# Editing a nanobody against a bacterial DUF4287 protein

The target was a bacterial DUF4287 domain-containing protein: MTEQKVQGPASYFPSIEKKYGRPIEEWQAVVRSAPGYGAGAKHMDLVAVLKDEHGMGHGHANAVVAYTLAQDKT

The starting binder was a nanobody: QLQLVESGGGLVQAGGSMRLSCAASGSGTFVGTGWHRQAPGKQRELVAAISDRGTFIDDSVKGRFTISRDNTKNTVYLQMNSLKVEDTAVYYCARNVKSGGEYYQYWGQGTQVTVSS

The site comprised a helical stretch of the target from Glu25 to Ser33, the following loop through Ala39, and nearby Arg22, His54, Asp72 and Thr74. Numbering is sequential along each chain, not by an antibody scheme. Every structure and binding outcome here was computed rather than measured. Each step edited the incumbent, the best design up to that point.

1. Introducing Ser51Thr and Arg53Glu into the binder's CDR2 greatly decreased its predicted affinity. Ser51 had rested against target Ala29 and Arg32, while Arg53 sat near that same positive arginine. Reversing the charge might have relieved repulsion, but the variant could not be placed reliably, leaving no new contacts to interpret. The starting design remained the incumbent.

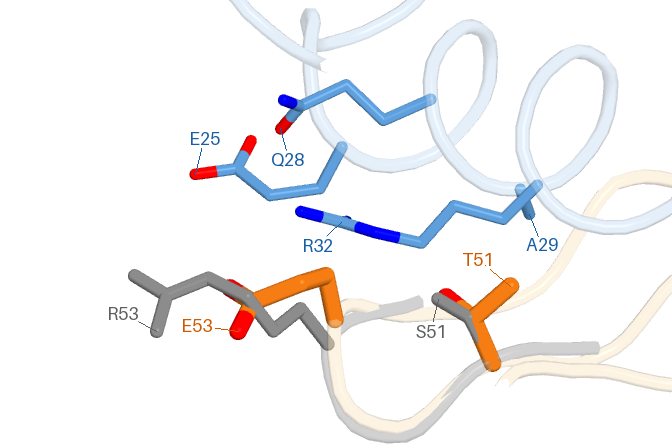
Ser51Thr and Arg53Glu overlaid on the incumbent's pose near target Ala29 and Arg32, with old side chains gray, new ones orange and target residues blue. Each close-up shows one of several predicted models, with close polar atoms joined by dashes; some don't hold up in repeat predictions, and the text doesn't count them.

2. Versus the incumbent, the Thr55Tyr and Lys98Tyr variant was predicted to bind far worse. Thr55 in CDR2 had grazed target Glu26 and Ala29, and Lys98 in CDR3 had grazed target Asp72 and Thr74. No dependable complex emerged; perhaps one of these margins could not accommodate a ring.

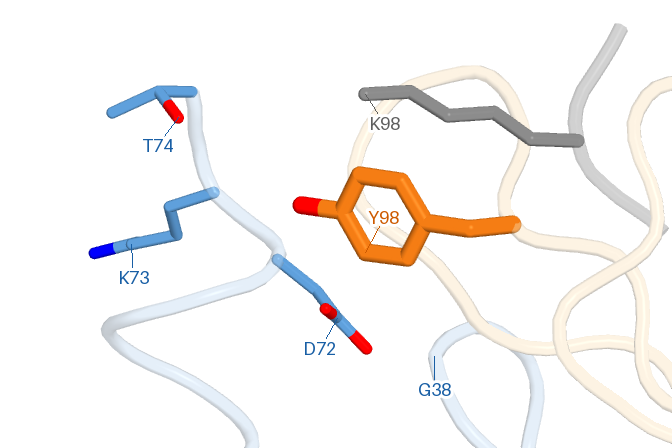
Lys98Tyr overlaid near target Asp72 and Thr74.

3. Gly54Asp with Tyr103Phe was expected to leave the binder less able to bind. Asp54 in CDR2 pressed against target Glu25, bringing two acids together. Phe103 in CDR3 still lay against target Tyr37 and Gly38 but, lacking a hydroxyl, merely touched target Asp72 instead of hydrogen-bonding to its backbone. Either change could have cost affinity, even though binder Arg53 no longer sat close to target Arg32.

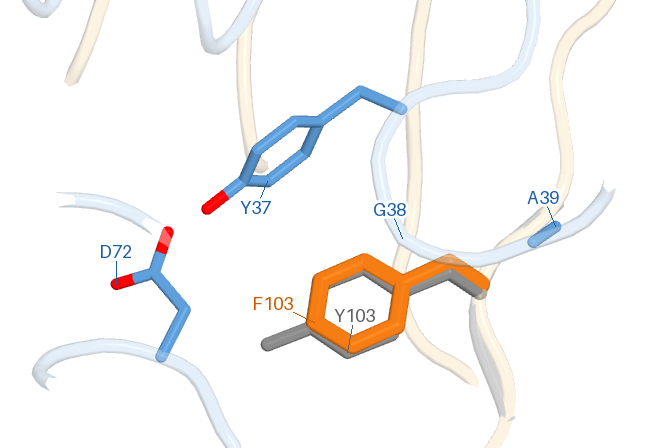
Tyr103Phe beside target Tyr37, Gly38 and Asp72.

4. The Asn96Arg and Gln105Tyr mutant was predicted to bind much less avidly than the incumbent. Both original CDR3 amides had hydrogen-bonded to the target backbone, Asn96 at Arg32 and Ala34, and Gln105 at Ala34. Such bonds demand precise reach, which the larger replacements may have lacked; no convincing binding mode was found.

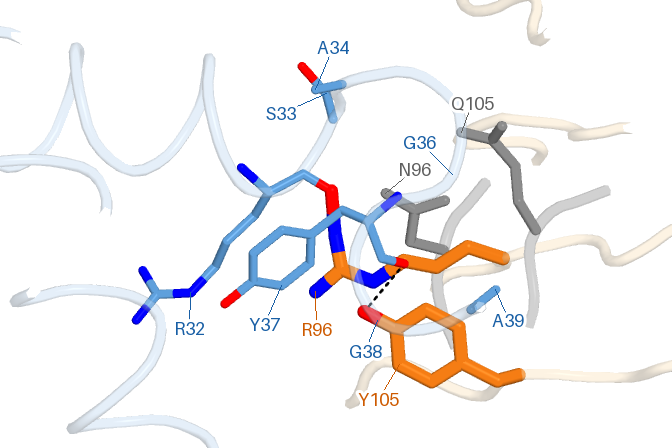
Asn96Arg and Gln105Tyr with target Arg32, Ser33 and Ala34.

5. With Thr33Ser and Arg53Tyr present, the binder's modelled hold loosened sharply. Thr33 in CDR1 had only brushed target Ser33, and the variant's position was uncertain. Removing binder Arg53 had again brought no benefit, hinting that its like-charge approach to target Arg32 was not the main weakness, although neither edit was tested alone.

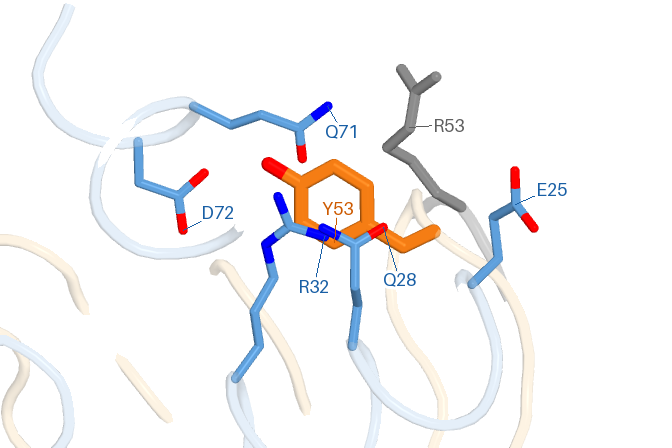
Arg53Tyr overlaid near target Glu25 and Arg32.

6. Judged against the incumbent, the Ser51Ala and Phe56Trp variant had a firmer predicted hold. In CDR2, Ala51 kept serine's contacts with target Ala29 and Arg32 without needing a hydroxyl. Trp56 retained phenylalanine's contacts with target Arg22, Trp27, Val30 and His54 and also reached Glu26. The broader ring plausibly covered this patch more fully, though alanine may have contributed. Both edits were carried forward.

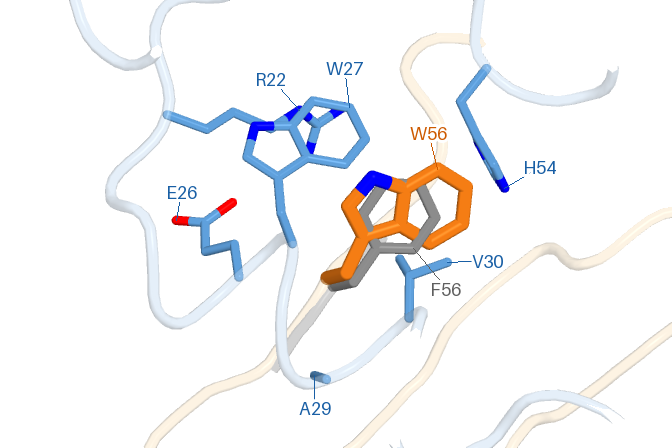
Phe56Trp among target Arg22, Glu26, Trp27, Val30 and His54.

7. Introducing Thr33Met and Glu102Tyr greatly decreased the computed affinity. Thr33 had made glancing contact with target Ser33, and Glu102 in CDR3 had no consistent partner. The variant found no reliable placement, a loss those sparse contacts did not explain.

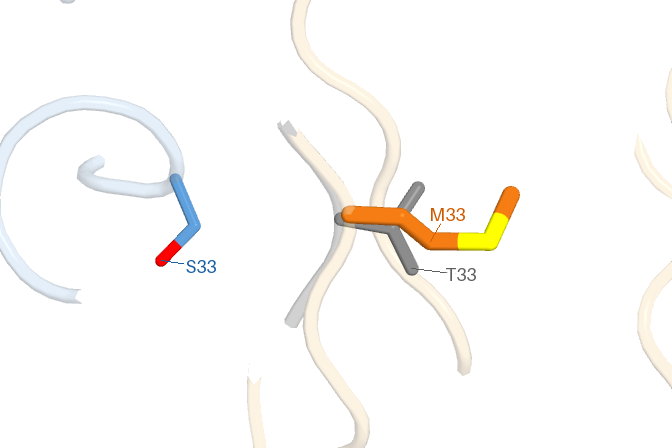
Thr33Met overlaid near target Ser33.

8. Versus the incumbent, Gly32Ala with Trp56Leu was predicted to bind far worse. Gly32 in CDR1 had skimmed target Arg32 and Ser33, whereas Trp56 had covered the patch around target Trp27 and Val30. Leucine is hydrophobic but lacks that wide, flat face, making it the likelier culprit, although there was no trustworthy complex to inspect.

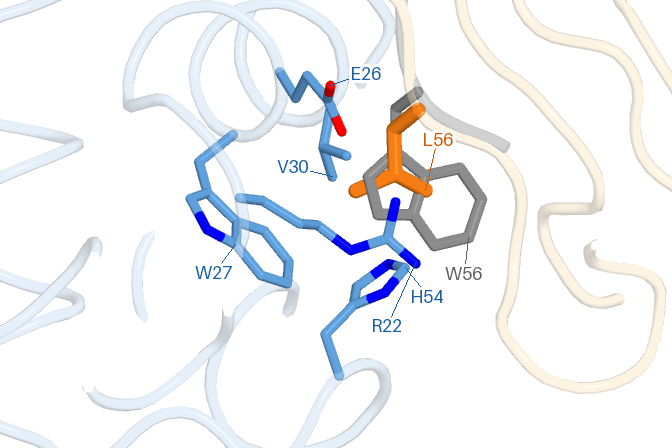
Trp56Leu with target Arg22, Trp27 and Val30.

9. Asn96Gly with Tyr103His was expected to leave the binder much less able to bind. Glycine removed the amide that had bonded to the target backbone, and histidine offered a smaller, more polar ring to target Tyr37 and Gly38. Either could have unsettled CDR3, and the binding geometry was left unresolved.

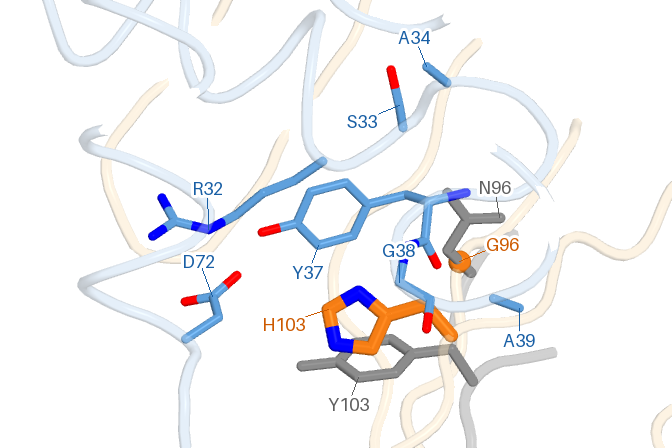
Asn96Gly and Tyr103His overlaid near target Arg32, Ala34 and Tyr37.

10. The Gly32Ala and Thr55Lys mutant was predicted to bind more avidly than the incumbent. Alanine's methyl group turned a light touch on target Arg32 and Ser33 into real packing. Lys55 only grazed target Glu26, though their opposite charges may have helped. Binder Val31 lost contact with target Tyr37, and binder Ala51 with target Arg32. Both edits were kept, and the result pointed further to Trp56Leu as the problem in step 8.

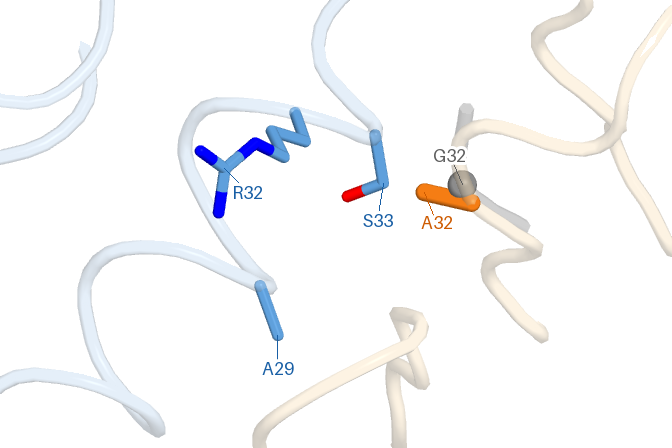
Gly32Ala beside target Arg32 and Ser33.

11. With Ala49Pro and Asn96Asp present, the modelled hold loosened greatly. Ala49 in CDR2 had sat against target Ala29, and proline may have distorted the binder's backbone there. Aspartate matches asparagine in size but cannot donate hydrogen bonds to carbonyls such as those of target Arg32 and Ala34. Without a credible complex, both explanations remained inferences.

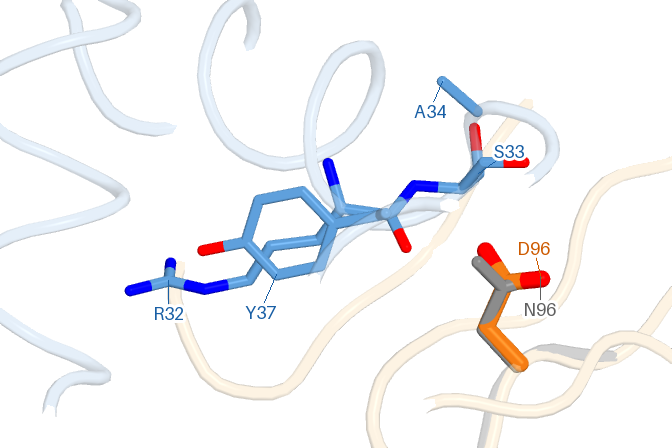
Asn96Asp overlaid near target Arg32, Ser33 and Ala34.

12. Judged against the incumbent, the Gly54His and Gln105Ser variant had a firmer computed hold. Binder His54 leaned on target Glu25, which glycine had hardly reached. Ser105 stayed against target Pro35 and bonded to the backbone of target Gly36, whereas the incumbent's glutamine had bonded at Ser33. Framework Trp107 now met target Pro35, perhaps given room by the shorter serine, and binder Ala51 regained target Arg32. In exchange, binder Arg53 lost a salt bridge to target Glu25, and binder Val31 and Asn96 stopped packing against target Arg32 and Ser33, respectively. Both edits were carried forward.

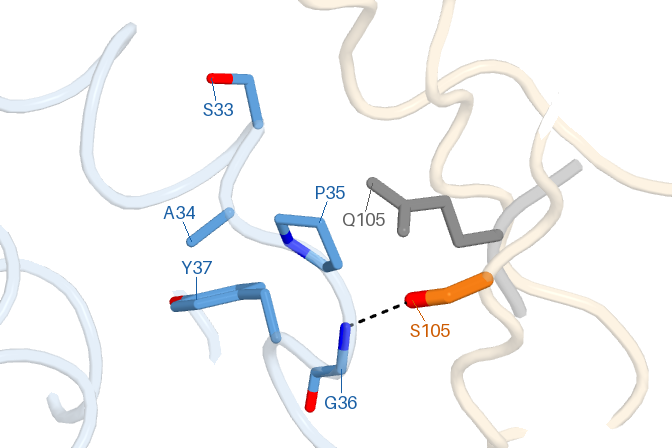
Gln105Ser beside target Ser33, Pro35 and Gly36.

13. Introducing Ala32Leu and Ile57Leu sharply decreased the predicted affinity. Ala32 had already lain against target Arg32 and Ser33, so leucine may have overfilled the space. Ile57 in CDR2 had made a backbone hydrogen bond to target Arg22, which leucine could in principle preserve, but the variant could not be positioned with confidence.

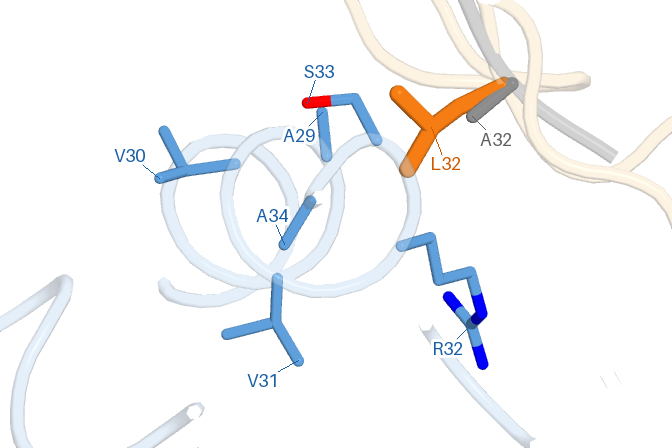
Ala32Leu overlaid near target Arg32 and Ser33.

14. Versus the incumbent, Trp56Leu with Ser105Gln was predicted to bind far worse. The pair removed both the ring lying against target Trp27 and the serine bonded to target Gly36, and no clear arrangement emerged. As in step 8, leucine seemed a poor substitute for tryptophan, though glutamine may have shared the blame.

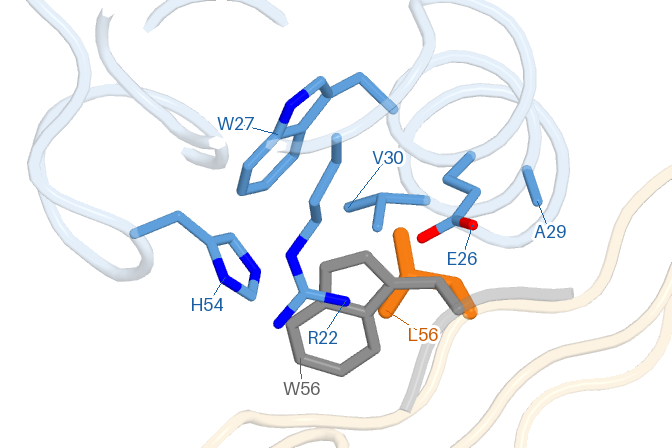
Trp56Leu overlaid near target Trp27, Val30 and His54.

15. Lys98Arg with Tyr103Phe was expected to leave the binder far less able to bind. Lys98 had scarcely met target Asp72, while Tyr103 had rested on target Tyr37, Gly38 and Thr74. The variant had no dependable placement. This second setback involving Phe103 suggested that the hydroxyl mattered, yet the incumbent no longer showed the hydrogen bond to target Asp72, so the contacts did not explain it.

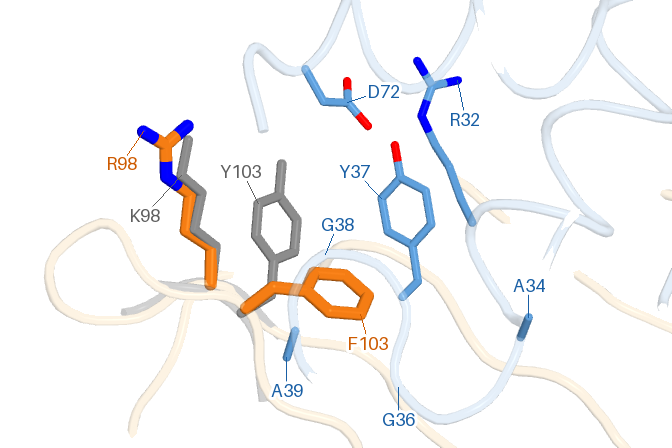
Lys98Arg and Tyr103Phe overlaid near target Tyr37, Gly38 and Asp72.

16. The His54Trp and Tyr103Trp mutant was predicted to bind much less avidly than the incumbent. Binder His54 had fitted against target Glu25, and Tyr103 against the target loop at Tyr37 and Gly38. Tryptophan may have been too bulky at either spot, but the complex was too uncertain to tell.

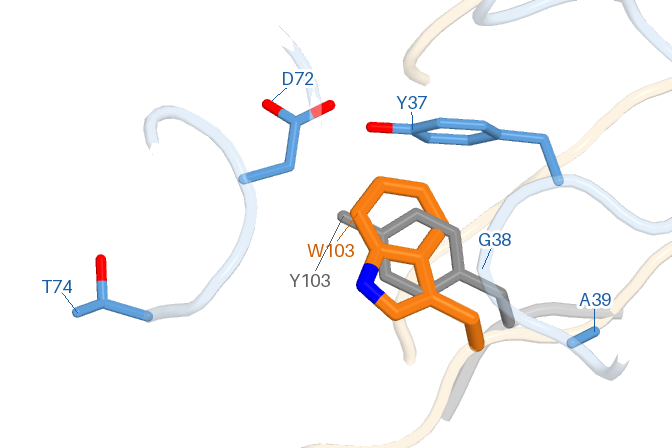
Tyr103Trp with target Tyr37, Gly38 and Thr74.

17. With Gly34Ser and Ile57Ala present, the computed hold loosened greatly. Gly34 in CDR1 had just brushed target Ser33, and Ile57 had bonded through backbone to target Arg22. No reliable contacts emerged for the replacements. Serine may have crowded its surroundings, or alanine may have left CDR2 less well supported.

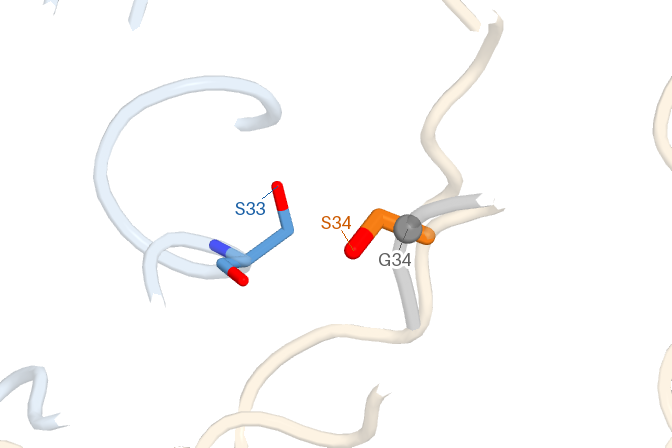
Gly34Ser overlaid near target Ser33.

18. Judged against the incumbent, the Trp56Phe and Ser105Gln variant had a far looser predicted hold. Phe56 still met target Arg22, Val30 and His54 but missed Glu26 and Trp27. Gln105 bonded to the target backbone at Ser33 instead of Gly36. Binder Trp107 also left target Pro35, and binder Asn96 lost its bond to target Arg32. Because both edits restored starting residues, this supported the joint value of Trp56 and Ser105 without separating them.

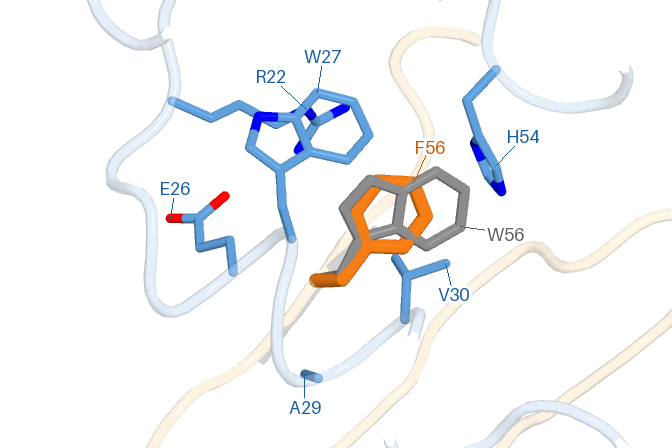
Trp56Phe among target Arg22, Glu26, Trp27, Val30 and His54.

19. Introducing Asn96Leu and Ser105Tyr greatly decreased the predicted affinity. Leucine's side chain could not replace the hydrogen bonds to target Arg32 and Ala34, and tyrosine probably crowded target Pro35 and Gly36. No convincing complex formed, and the incumbent stayed.

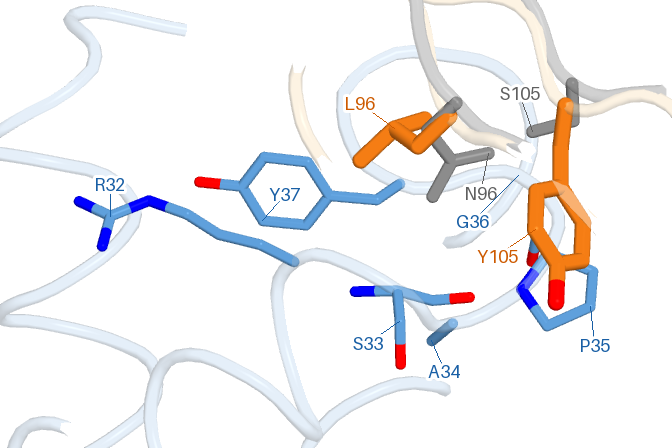
Asn96Leu and Ser105Tyr overlaid near target Arg32, Ala34, Pro35 and Gly36.

The best design came from step 12 and was predicted to bind far better than the start, with a confidently modelled interface. It carried Gly32Ala, Ser51Ala, Gly54His, Thr55Lys, Phe56Trp and Gln105Ser.

Its sequence was: QLQLVESGGGLVQAGGSMRLSCAASGSGTFVATGWHRQAPGKQRELVAAIADRHKWIDDSVKGRFTISRDNTKNTVYLQMNSLKVEDTAVYYCARNVKSGGEYYSYWGQGTQVTVSS

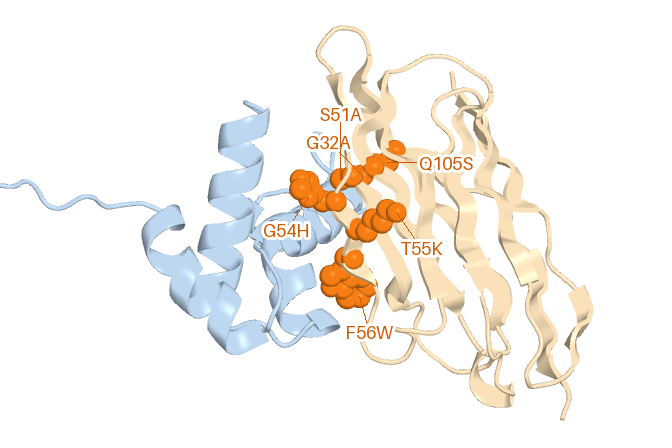
The final complex, with the target pale blue, the binder pale orange and side chains that differ from the start as orange spheres.

Edits always came in pairs, so preferences at single positions were inferred. Along the target helix, the predictions favored binder Trp56 over the patch around target Trp27 and Val30, with small alanines at binder positions 32, 49 and 51. Histidine at 54 and lysine at 55 suited the acidic edge at target Glu25 and Glu26. Target Arg22 was held by a backbone hydrogen bond from binder Ile57 and a salt bridge from framework Asp59, which was never edited.

Along the target loop, the predictions favored compact hydrogen-bonding side chains, binder Asn96 and Ser105, together with Tyr103 against target Tyr37 and Gly38 and Trp107 against target Pro35. They disfavored designs that shrank binder Trp56, replaced Asn96 or Tyr103, put bulk at positions 32 or 105, or set an acid opposite target Glu25.